# Side-chain edits to a minibinder against a bacterial DUF1330 protein

Target, a bacterial DUF1330 domain-containing protein: MSAYAVALIRETRFDPEIKQYLEGIDATLAPFSGKYLVHGGPYVPLEGAWAGDMVVIEFPSMEHAQGWYDSAAYKAIRPFRTRNTEGDVLLVQGVPEGHKGADILG

Starting binder, 91 residues: PFTEEHREALNFLFKLATKNQSKFDPIRIGKADLRWFVMDIPLDLILDEEKGKKKLEKLKKNPEAFKLFKELIKKAKEEGFDVSFVEKFVQ

A model of the two together, with the target as the first chain:
């Protein structure tokens, strides 16, 4: 069951490290079968305020997502992002096939 | 080499582009998000000039995108940032 790495970046300080991060991340994802679903826009804001960047990366399982985040390869480039951005990054478990909106209620 | 002055100018340019994100986000240059593409140009001009020039020529093929880029540079110059490293290429 798929899991996702989600980033909601509010601010980026545009430093060469950001370019290095973007150029290096694909190699870190490949061993864990991570693939981009969302990388930037275009966005269509509907309610509330939105400024920033959104990233969604799909993995085959939470174990793959966690393995990627904790990998030596990703740890080597992670500071290029974290010291140059403000935002939230999380891993989230996907829902099973057939999930309905009311299922969250029990 | 990349200097603190370059960093300050690029940071201002990106913040200004983000403040105006609704003007940039609808525009794509190939697969690239315009807001990120216009920032990669001055960075490449510093780090790999020929690569930056090629991207700049690609940007010029979209007059609306090029106008937005020039407006960012103009605003940064008005605010006192040294933008000579990119301005000399955008005649």
């Amino acid at each position: 069951m798929s899991a996702y790495a989600v980033a909601l970046i509010r601010e980026t300080r545009f430093d060469p490290e950001i370019k290095q991060y973007l150029e290096g991340i694909d190699a870190t994802l490949a061993p864990f079968s991570g693939k981009y679903l969302v990388h930037g826009g275009p966005y269509v804001p509907l309610e509330g305020a939105w400024a920033g960047d959104m990233v969604v990366i799909e993995f085959p399982s939470m174990e793959h997502a966690q393995g990627w985040y904790d990998s030596a390869a990703y740890k080597a480039i992670r500071p290029f992002r974290t010291r140059n951005t403000e935002g939230d990054v999380l891993l989230v478990q996907g829902v099973p096939e057939g999930h309905k909106g009311a299922d969250i209620l029990g | 080499p990349f200097t603190e002055e370059h960093r300050e100018a690029l940071n201002f340019l990106f913040k200004l582009a983000t403040k105006n994100q609704s003007k940039f986000d609808p525009i794509r240059i190939g697969k690239a998000d315009l807001r990120w593409f216009v920032m990669d140009i001055p960075l490449d001009l510093i780090l790999d000039e020929e690569k930056g020039k090629k991207k700049l020529e690609k940007l010029k093929k979209n007059p609306e995108a090029f106008k937005l880029f020039k407006e960012l540079i103009k605003k940064a110059k008005e605010e006192g940032f040294d933008v000579s490293f990119v301005e000399k290429f955008v005649q």

The site centres on the target's loop residue F14 and nearby P16, I18 and L22, a nonpolar patch accompanied by the charges of D15, K19 and D53. Target loops at G40 to V44 and W50 to G52 extend it.

The binder's first helix brings R7 to target D15, and N11 and its own F14 to the target's T12 to F14 stretch. Its second helix lays W36, M39 and L43 on the nonpolar patch, while R35 pairs with target D53, and D40 and D44 with target K19.

All structures and binding effects described here are computed, and none is measured. Each candidate is made from the template, the best design so far, and compared with it.

## R7->V/W36->I

With R7->V/W36->I, the binder's predicted hold on the target loosens. In the template, R7 forms a salt bridge with target D15, and W36 rests against target T12, F14, I18 and L22 while hydrogen bonding to D53. The candidate cannot be placed reliably, so its contacts are unknown. Valine lacks the charge and isoleucine the broad ring and its NH donor, and either loss could matter.

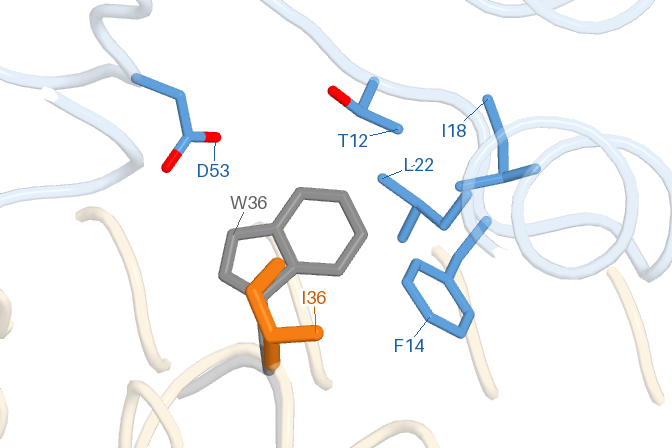
Binder W36->I beside target T12, F14, I18, L22 and D53, with the old side chain gray, the new one orange and target residues blue. Only one of the repeated predictions is pictured each time, with dashes for its possible hydrogen bonds; some don't hold up in repeat predictions, and the text doesn't count them.

## R28->Y/W36->P

The change R28->Y/W36->P is computed to be strongly destabilizing for binding. It removes the arginine that hydrogen bonds to the backbone of target G41, along with the tryptophan on the nonpolar patch, and no dependable bound arrangement emerges. Proline may also distort the second helix, although the edits cannot be judged separately.

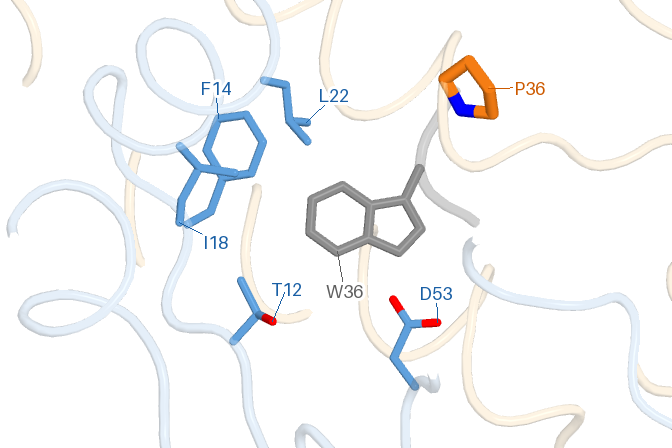
Binder W36->P with target T12, F14, I18, L22 and D53.

## S22->N/P26->F

Against the template, S22->N/P26->F is predicted to make a better binder. Binder position 22 has no lasting target contact before or after. F26 reaches target P42, which the proline did not, and binder L47 settles against target P16. Added packing or a more regular first helix could explain the gain, but neither edit is tested alone. Both are carried forward.

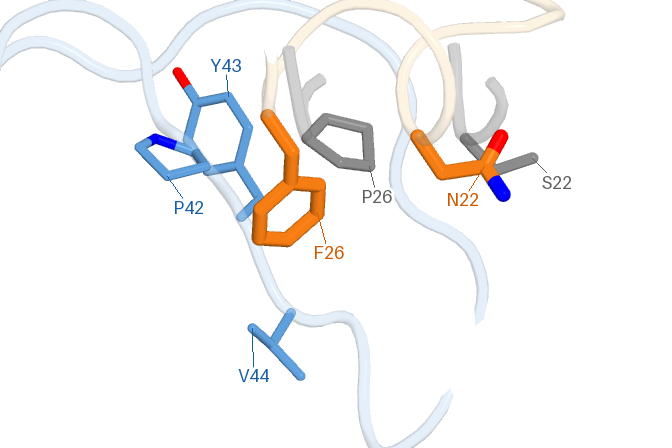
Binder S22->N/P26->F with target P42, Y43 and V44.

## L43->Y

With L43->Y, modelled binding weakens. Tyrosine meets the same target residues as leucine: F14, P16 and K19. Elsewhere, however, binder F14, W36 and L47 lose their packing against target F14, L22 and P16, respectively. The bulky, rigid ring probably keeps the surrounding surfaces from closing together.

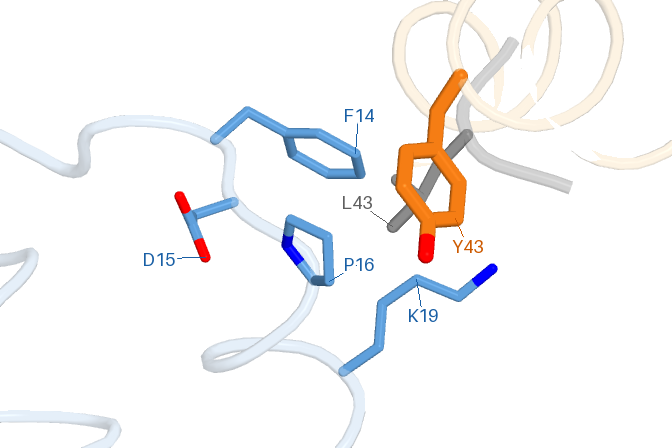
Binder L43->Y among target F14, D15, P16 and K19.

## D33->S

D33->S in the binder is expected to raise affinity for the target. The aspartate, in a loop, has no persistent contact, and serine only grazes target G40, while binder R28 loses its hydrogen bond to the target G41 backbone. These contacts do not readily explain the gain. S33 joins the template.

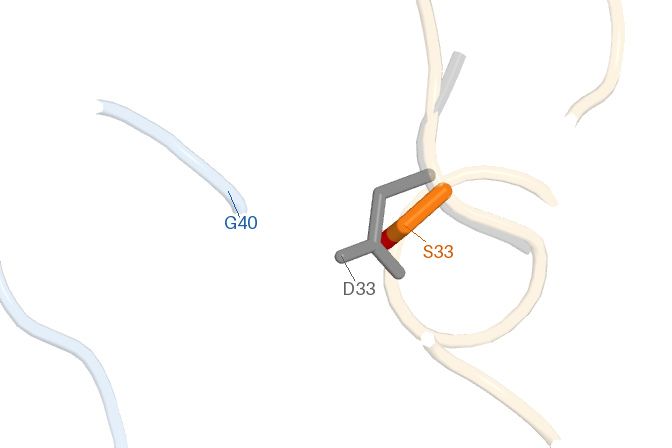
Binder D33->S near target G40.

## F26->I/M39->R

With F26->I/M39->R, the computed hold on the target loosens greatly. In the template, F26 lies against target P42 and V44, and M39 against target F14. The candidate has no trustworthy placement. Putting a charge beside a nonpolar ring is a plausible cost, though the share of each edit is unknown.

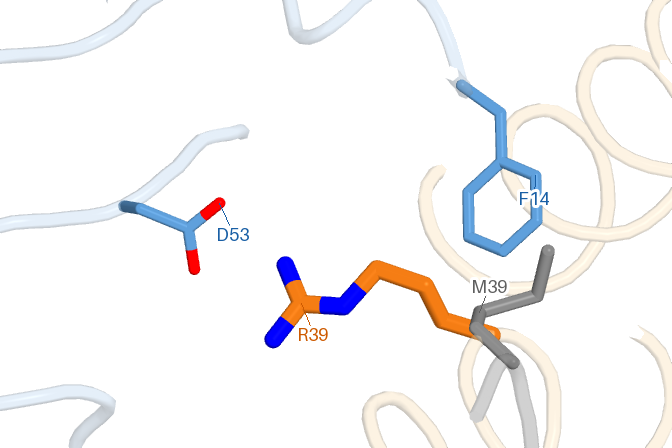
Binder M39->R with target F14 and D53.

## D25->V/L43->V

For D25->V/L43->V, the predicted verdict is a large destabilization of binding. Binder V25 keeps the aspartate's contact with target P42, but the shortened side chain at 43 reaches only target F14, giving up P16 and K19. Binder Q21 loses its hydrogen bond to the target G52 backbone, while R28 regains its bond to target G41. Both the thinner packing and the missing aspartate may contribute.

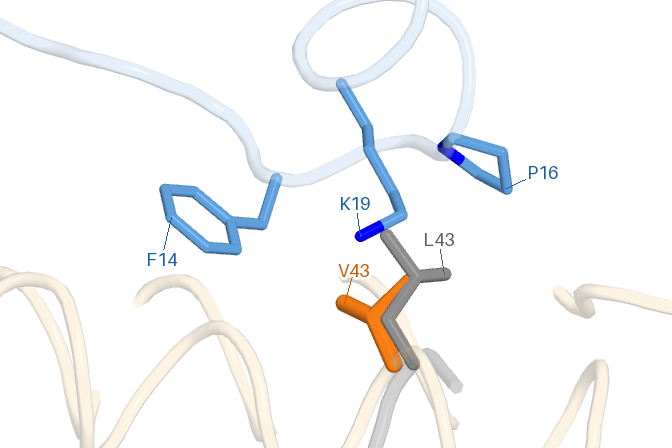
Binder L43->V with target F14, P16 and K19.

## D25->R

Compared with the template, D25->R is predicted to give a far poorer binder. Aspartate sits against target P42, whereas arginine finds no steady partner. Binder Q21 and R35 both lose hydrogen bonds to the target G52 backbone, and target F14 loses packing from binder W36 while gaining it from N11. The longer, oppositely charged side chain appears to shift how the binder sits.

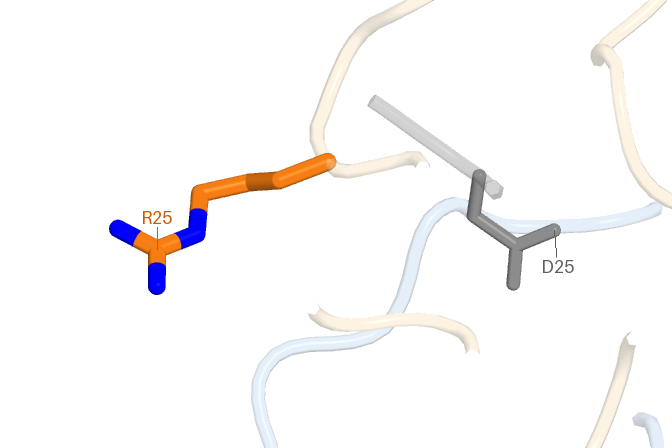
Binder D25->R, with the old binder laid onto the new pose and no target residue close enough to draw.

## D40->Q

With D40->Q, predicted binding weakens sharply. The aspartate on the second helix forms a salt bridge with target K19, while neutral glutamine merely brushes K19 and target F14. Binder K51 also comes close to that lysine, bringing like charges together. This lone edit suggests that the site needs a negative charge here, and that a polar amide is no substitute.

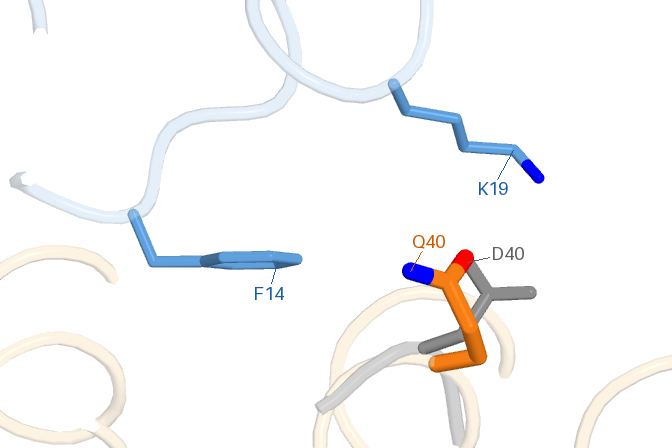
Binder D40->Q beside target F14 and K19.

## D25->E/D40->N

D25->E/D40->N is expected to lower affinity substantially. Binder E25 keeps its charge and touches target Y43 as well as P42. N40 is close to aspartate in size but cannot form the salt bridge, and only skims target F14 and K19. The missing charge fits the D40->Q result, though the longer E25 may carry its own cost.

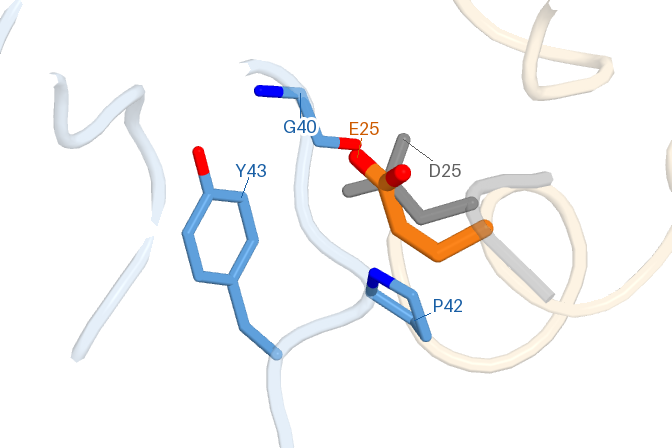
Binder D25->E with target G40, P42 and Y43.

## L43->M

With L43->M, the modelled hold on the target is essentially unchanged. Methionine keeps leucine's contacts with target F14 and P16 and trades K19 for D15. A flexible nonpolar chain of similar volume seems to cover the patch equally well. The template keeps leucine.

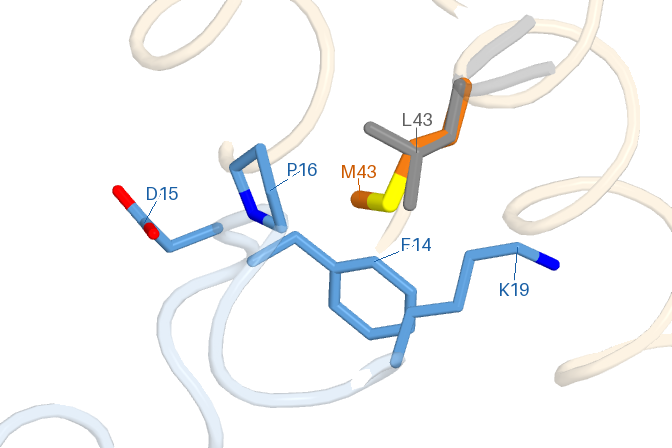
Binder L43->M among target F14, D15, P16 and K19.

## F26->K

The change F26->K is computed to be roughly neutral for binding. Phenylalanine lies against target P42 and V44, whereas lysine scarcely reaches P42. The ring's packing therefore looks dispensable, and the earlier gain from S22->N/P26->F may owe more to removing proline or adding N22. F26 stays in the template.

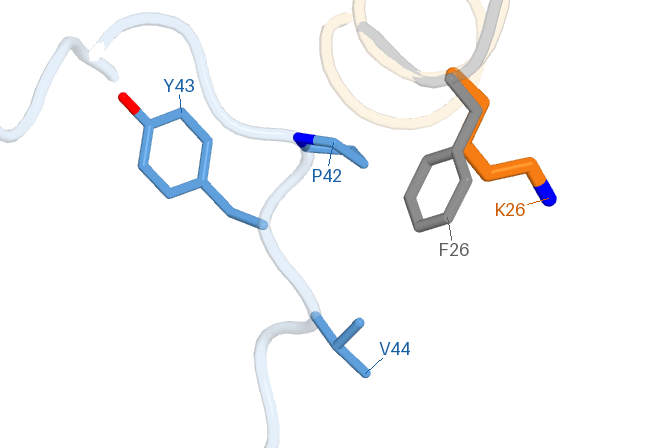
Binder F26->K with target P42, Y43 and V44.

## E5->S/P42->A

Against the template, E5->S/P42->A is predicted to yield a better binder. Neither binder position contacts the target steadily, before or after. Elsewhere, binder Q21 gains packing against target A51, and binder K51 approaches the like charge of target K19. The benefit is presumably indirect, perhaps because alanine suits the second helix better than proline, but E5->S could also contribute. Both edits are carried forward.

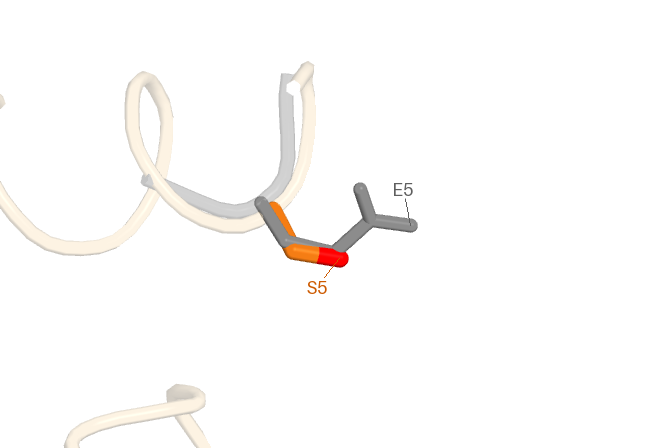
Binder E5->S, with no target residue near enough to draw.

## D44->E

With D44->E, predicted binding holds about steady. Glutamate preserves the salt bridge to target K19, and binder K51 is no longer close to that lysine. The extra length is probably absorbed by the flexibility of the paired side chains. The template retains D44.

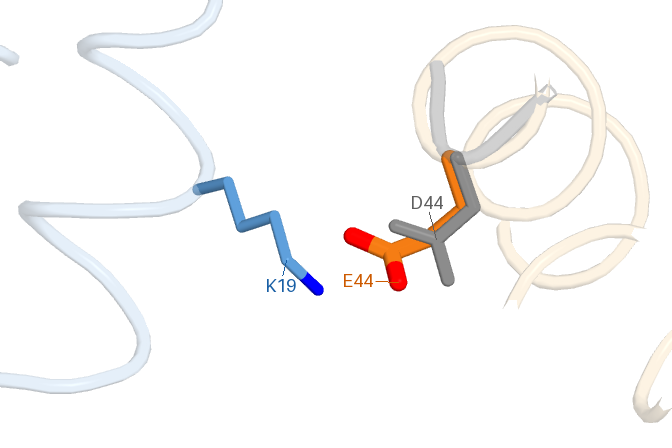
Binder D44->E beside target K19.

## F2->Y/F14->Y

F2->Y/F14->Y in the binder is expected to lower affinity. Y2 rests on target P16 as phenylalanine does. Y14 keeps target T12 and gains a hydrogen bond to target D53, but loses contact with target F14. The new bond may not repay the lost ring packing and the cost of taking a hydroxyl out of water, although Y2 cannot be excluded as a cause.

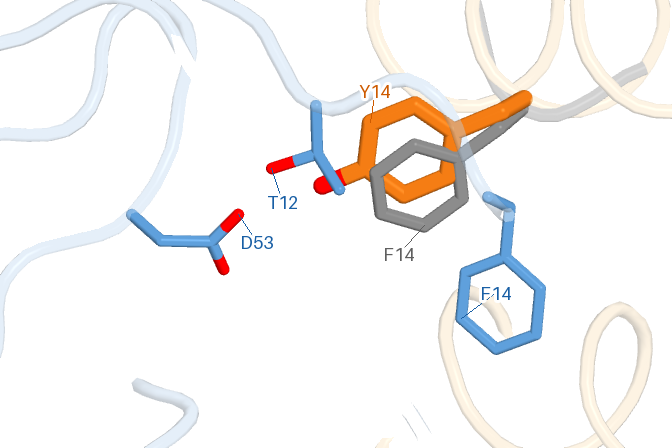
Binder F14->Y with target T12, F14 and D53.

## N11->Q/M39->Q

With N11->Q/M39->Q, the binder's predicted grip loosens. Q11 still lies against target R13 but loses asparagine's hydrogen bond to the target F14 backbone. Q39 touches target F14 as methionine does, now with a polar side chain, and binder Q21 leaves target A51. Backbone hydrogen bonds demand precise reach, so extra length at 11 is one likely cost, and polarity at 39 another.

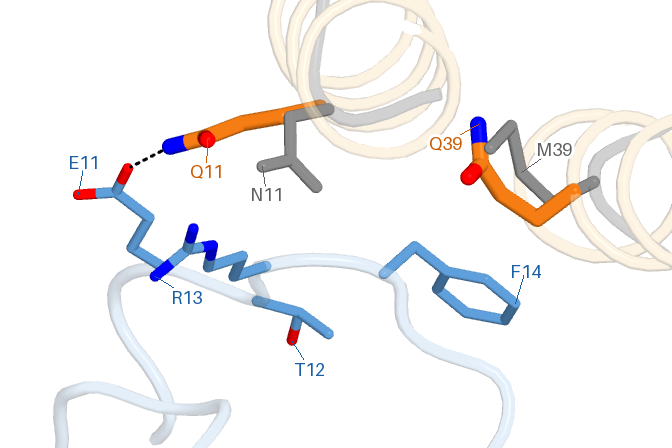
Binder N11->Q/M39->Q with target E11, T12, R13 and F14.

## R7->E/R28->G

For R7->E/R28->G, the computed verdict is a severe destabilization of binding. E7 turns the salt bridge with target D15 into a meeting of negative charges. G28 gives up the hydrogen bond that the template's arginine now makes to the target G40 backbone. Binder F26 also leaves target Y43, while binder K15 meets target E11. Repulsion and a less anchored loop could both be responsible.

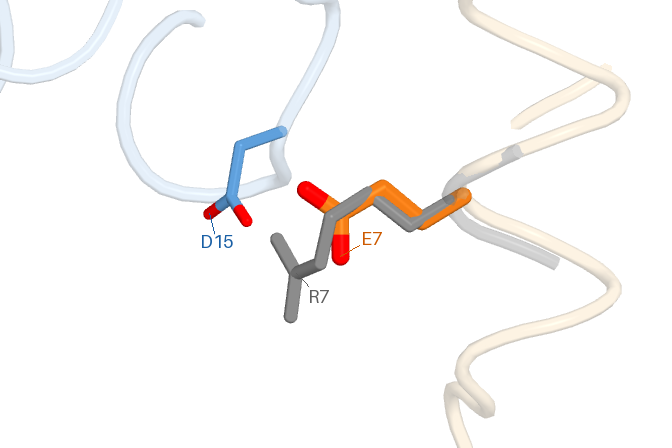
Binder R7->E beside target D15.

## R28->L/L43->V

Relative to the template, R28->L/L43->V is predicted to leave a much poorer binder. L28 cannot replace the hydrogen bond to target G40, and V43 again touches target F14 without reaching P16 or K19. Binder R35 also loses its bond to the target G52 backbone. Both candidates containing V43 fare badly, suggesting that valine is too short, though each carries another edit.

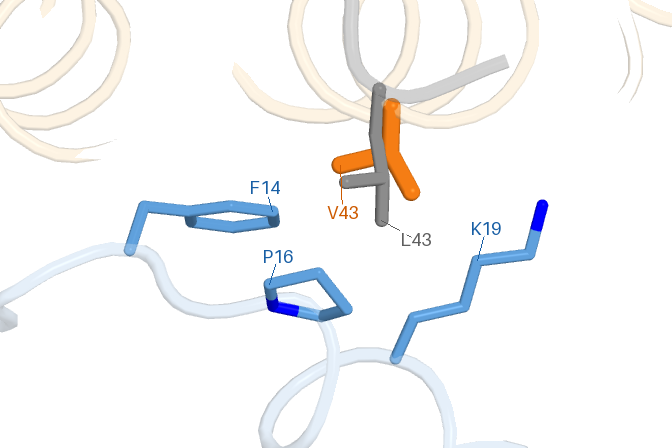
Binder L43->V near target F14, P16 and K19.

## L10->F/L43->I

With L10->F/L43->I, modelled binding stays about level. Binder F10 meets target F14 as leucine does, and I43 retains target F14, P16 and K19. Isoleucine branches near the backbone like valine but is a carbon larger, which supports reach as the important property at 43. Neither edit is adopted.

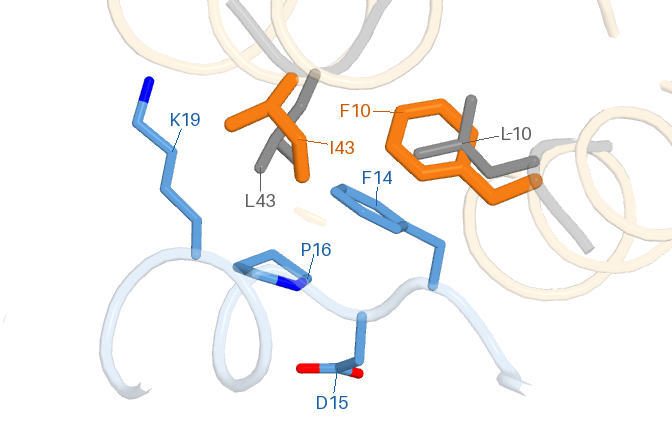
Binder L10->F/L43->I with target F14, D15, P16 and K19.

## The final design

The best design overall carries E5->S/S22->N/P26->F/D33->S/P42->A. It is predicted to bind far better than the starting binder, and its interface is modelled with confidence.

Final binder: PFTESHREALNFLFKLATKNQNKFDFIRIGKASLRWFVMDIALDLILDEEKGKKKLEKLKKNPEAFKLFKELIKKAKEEGFDVSFVEKFVQ

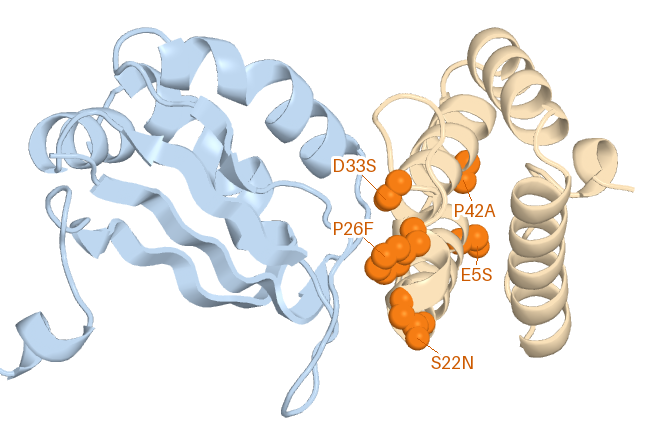
The whole final complex, with the target pale blue, the binder pale orange and side chains that differ from the start as orange spheres.

## What this target wants from a binder

The predictions favor a fitted nonpolar surface over target F14 and P16, supplied by binder F2, L10, F14, W36, M39, L43 and L47. Binder position 43 suits a medium-sized nonpolar chain such as leucine, methionine or isoleucine; tyrosine appears too large and valine too short. Candidates replacing binder F14, W36 or M39 all fare worse, although always with a second edit present.

Around that core, they favor complementary charges: binder D40 and either acid at 44 for target K19, R7 for target D15, and the untested R35 for target D53. The evidence is clearest for D40. Binder N11, Q21 and R28 hydrogen bond to the target's backbone in the final model, and aspartate remains the best-supported choice at binder position 25, while 26 tolerates lysine.

The predictions argue against neutralizing binder D40, reversing the charge at 7 or 25, and placing polar groups at 39. The gains all come from editing positions that had no steady target contact, twice including removal of a helical proline, which favors keeping the core and refining the scaffold around it.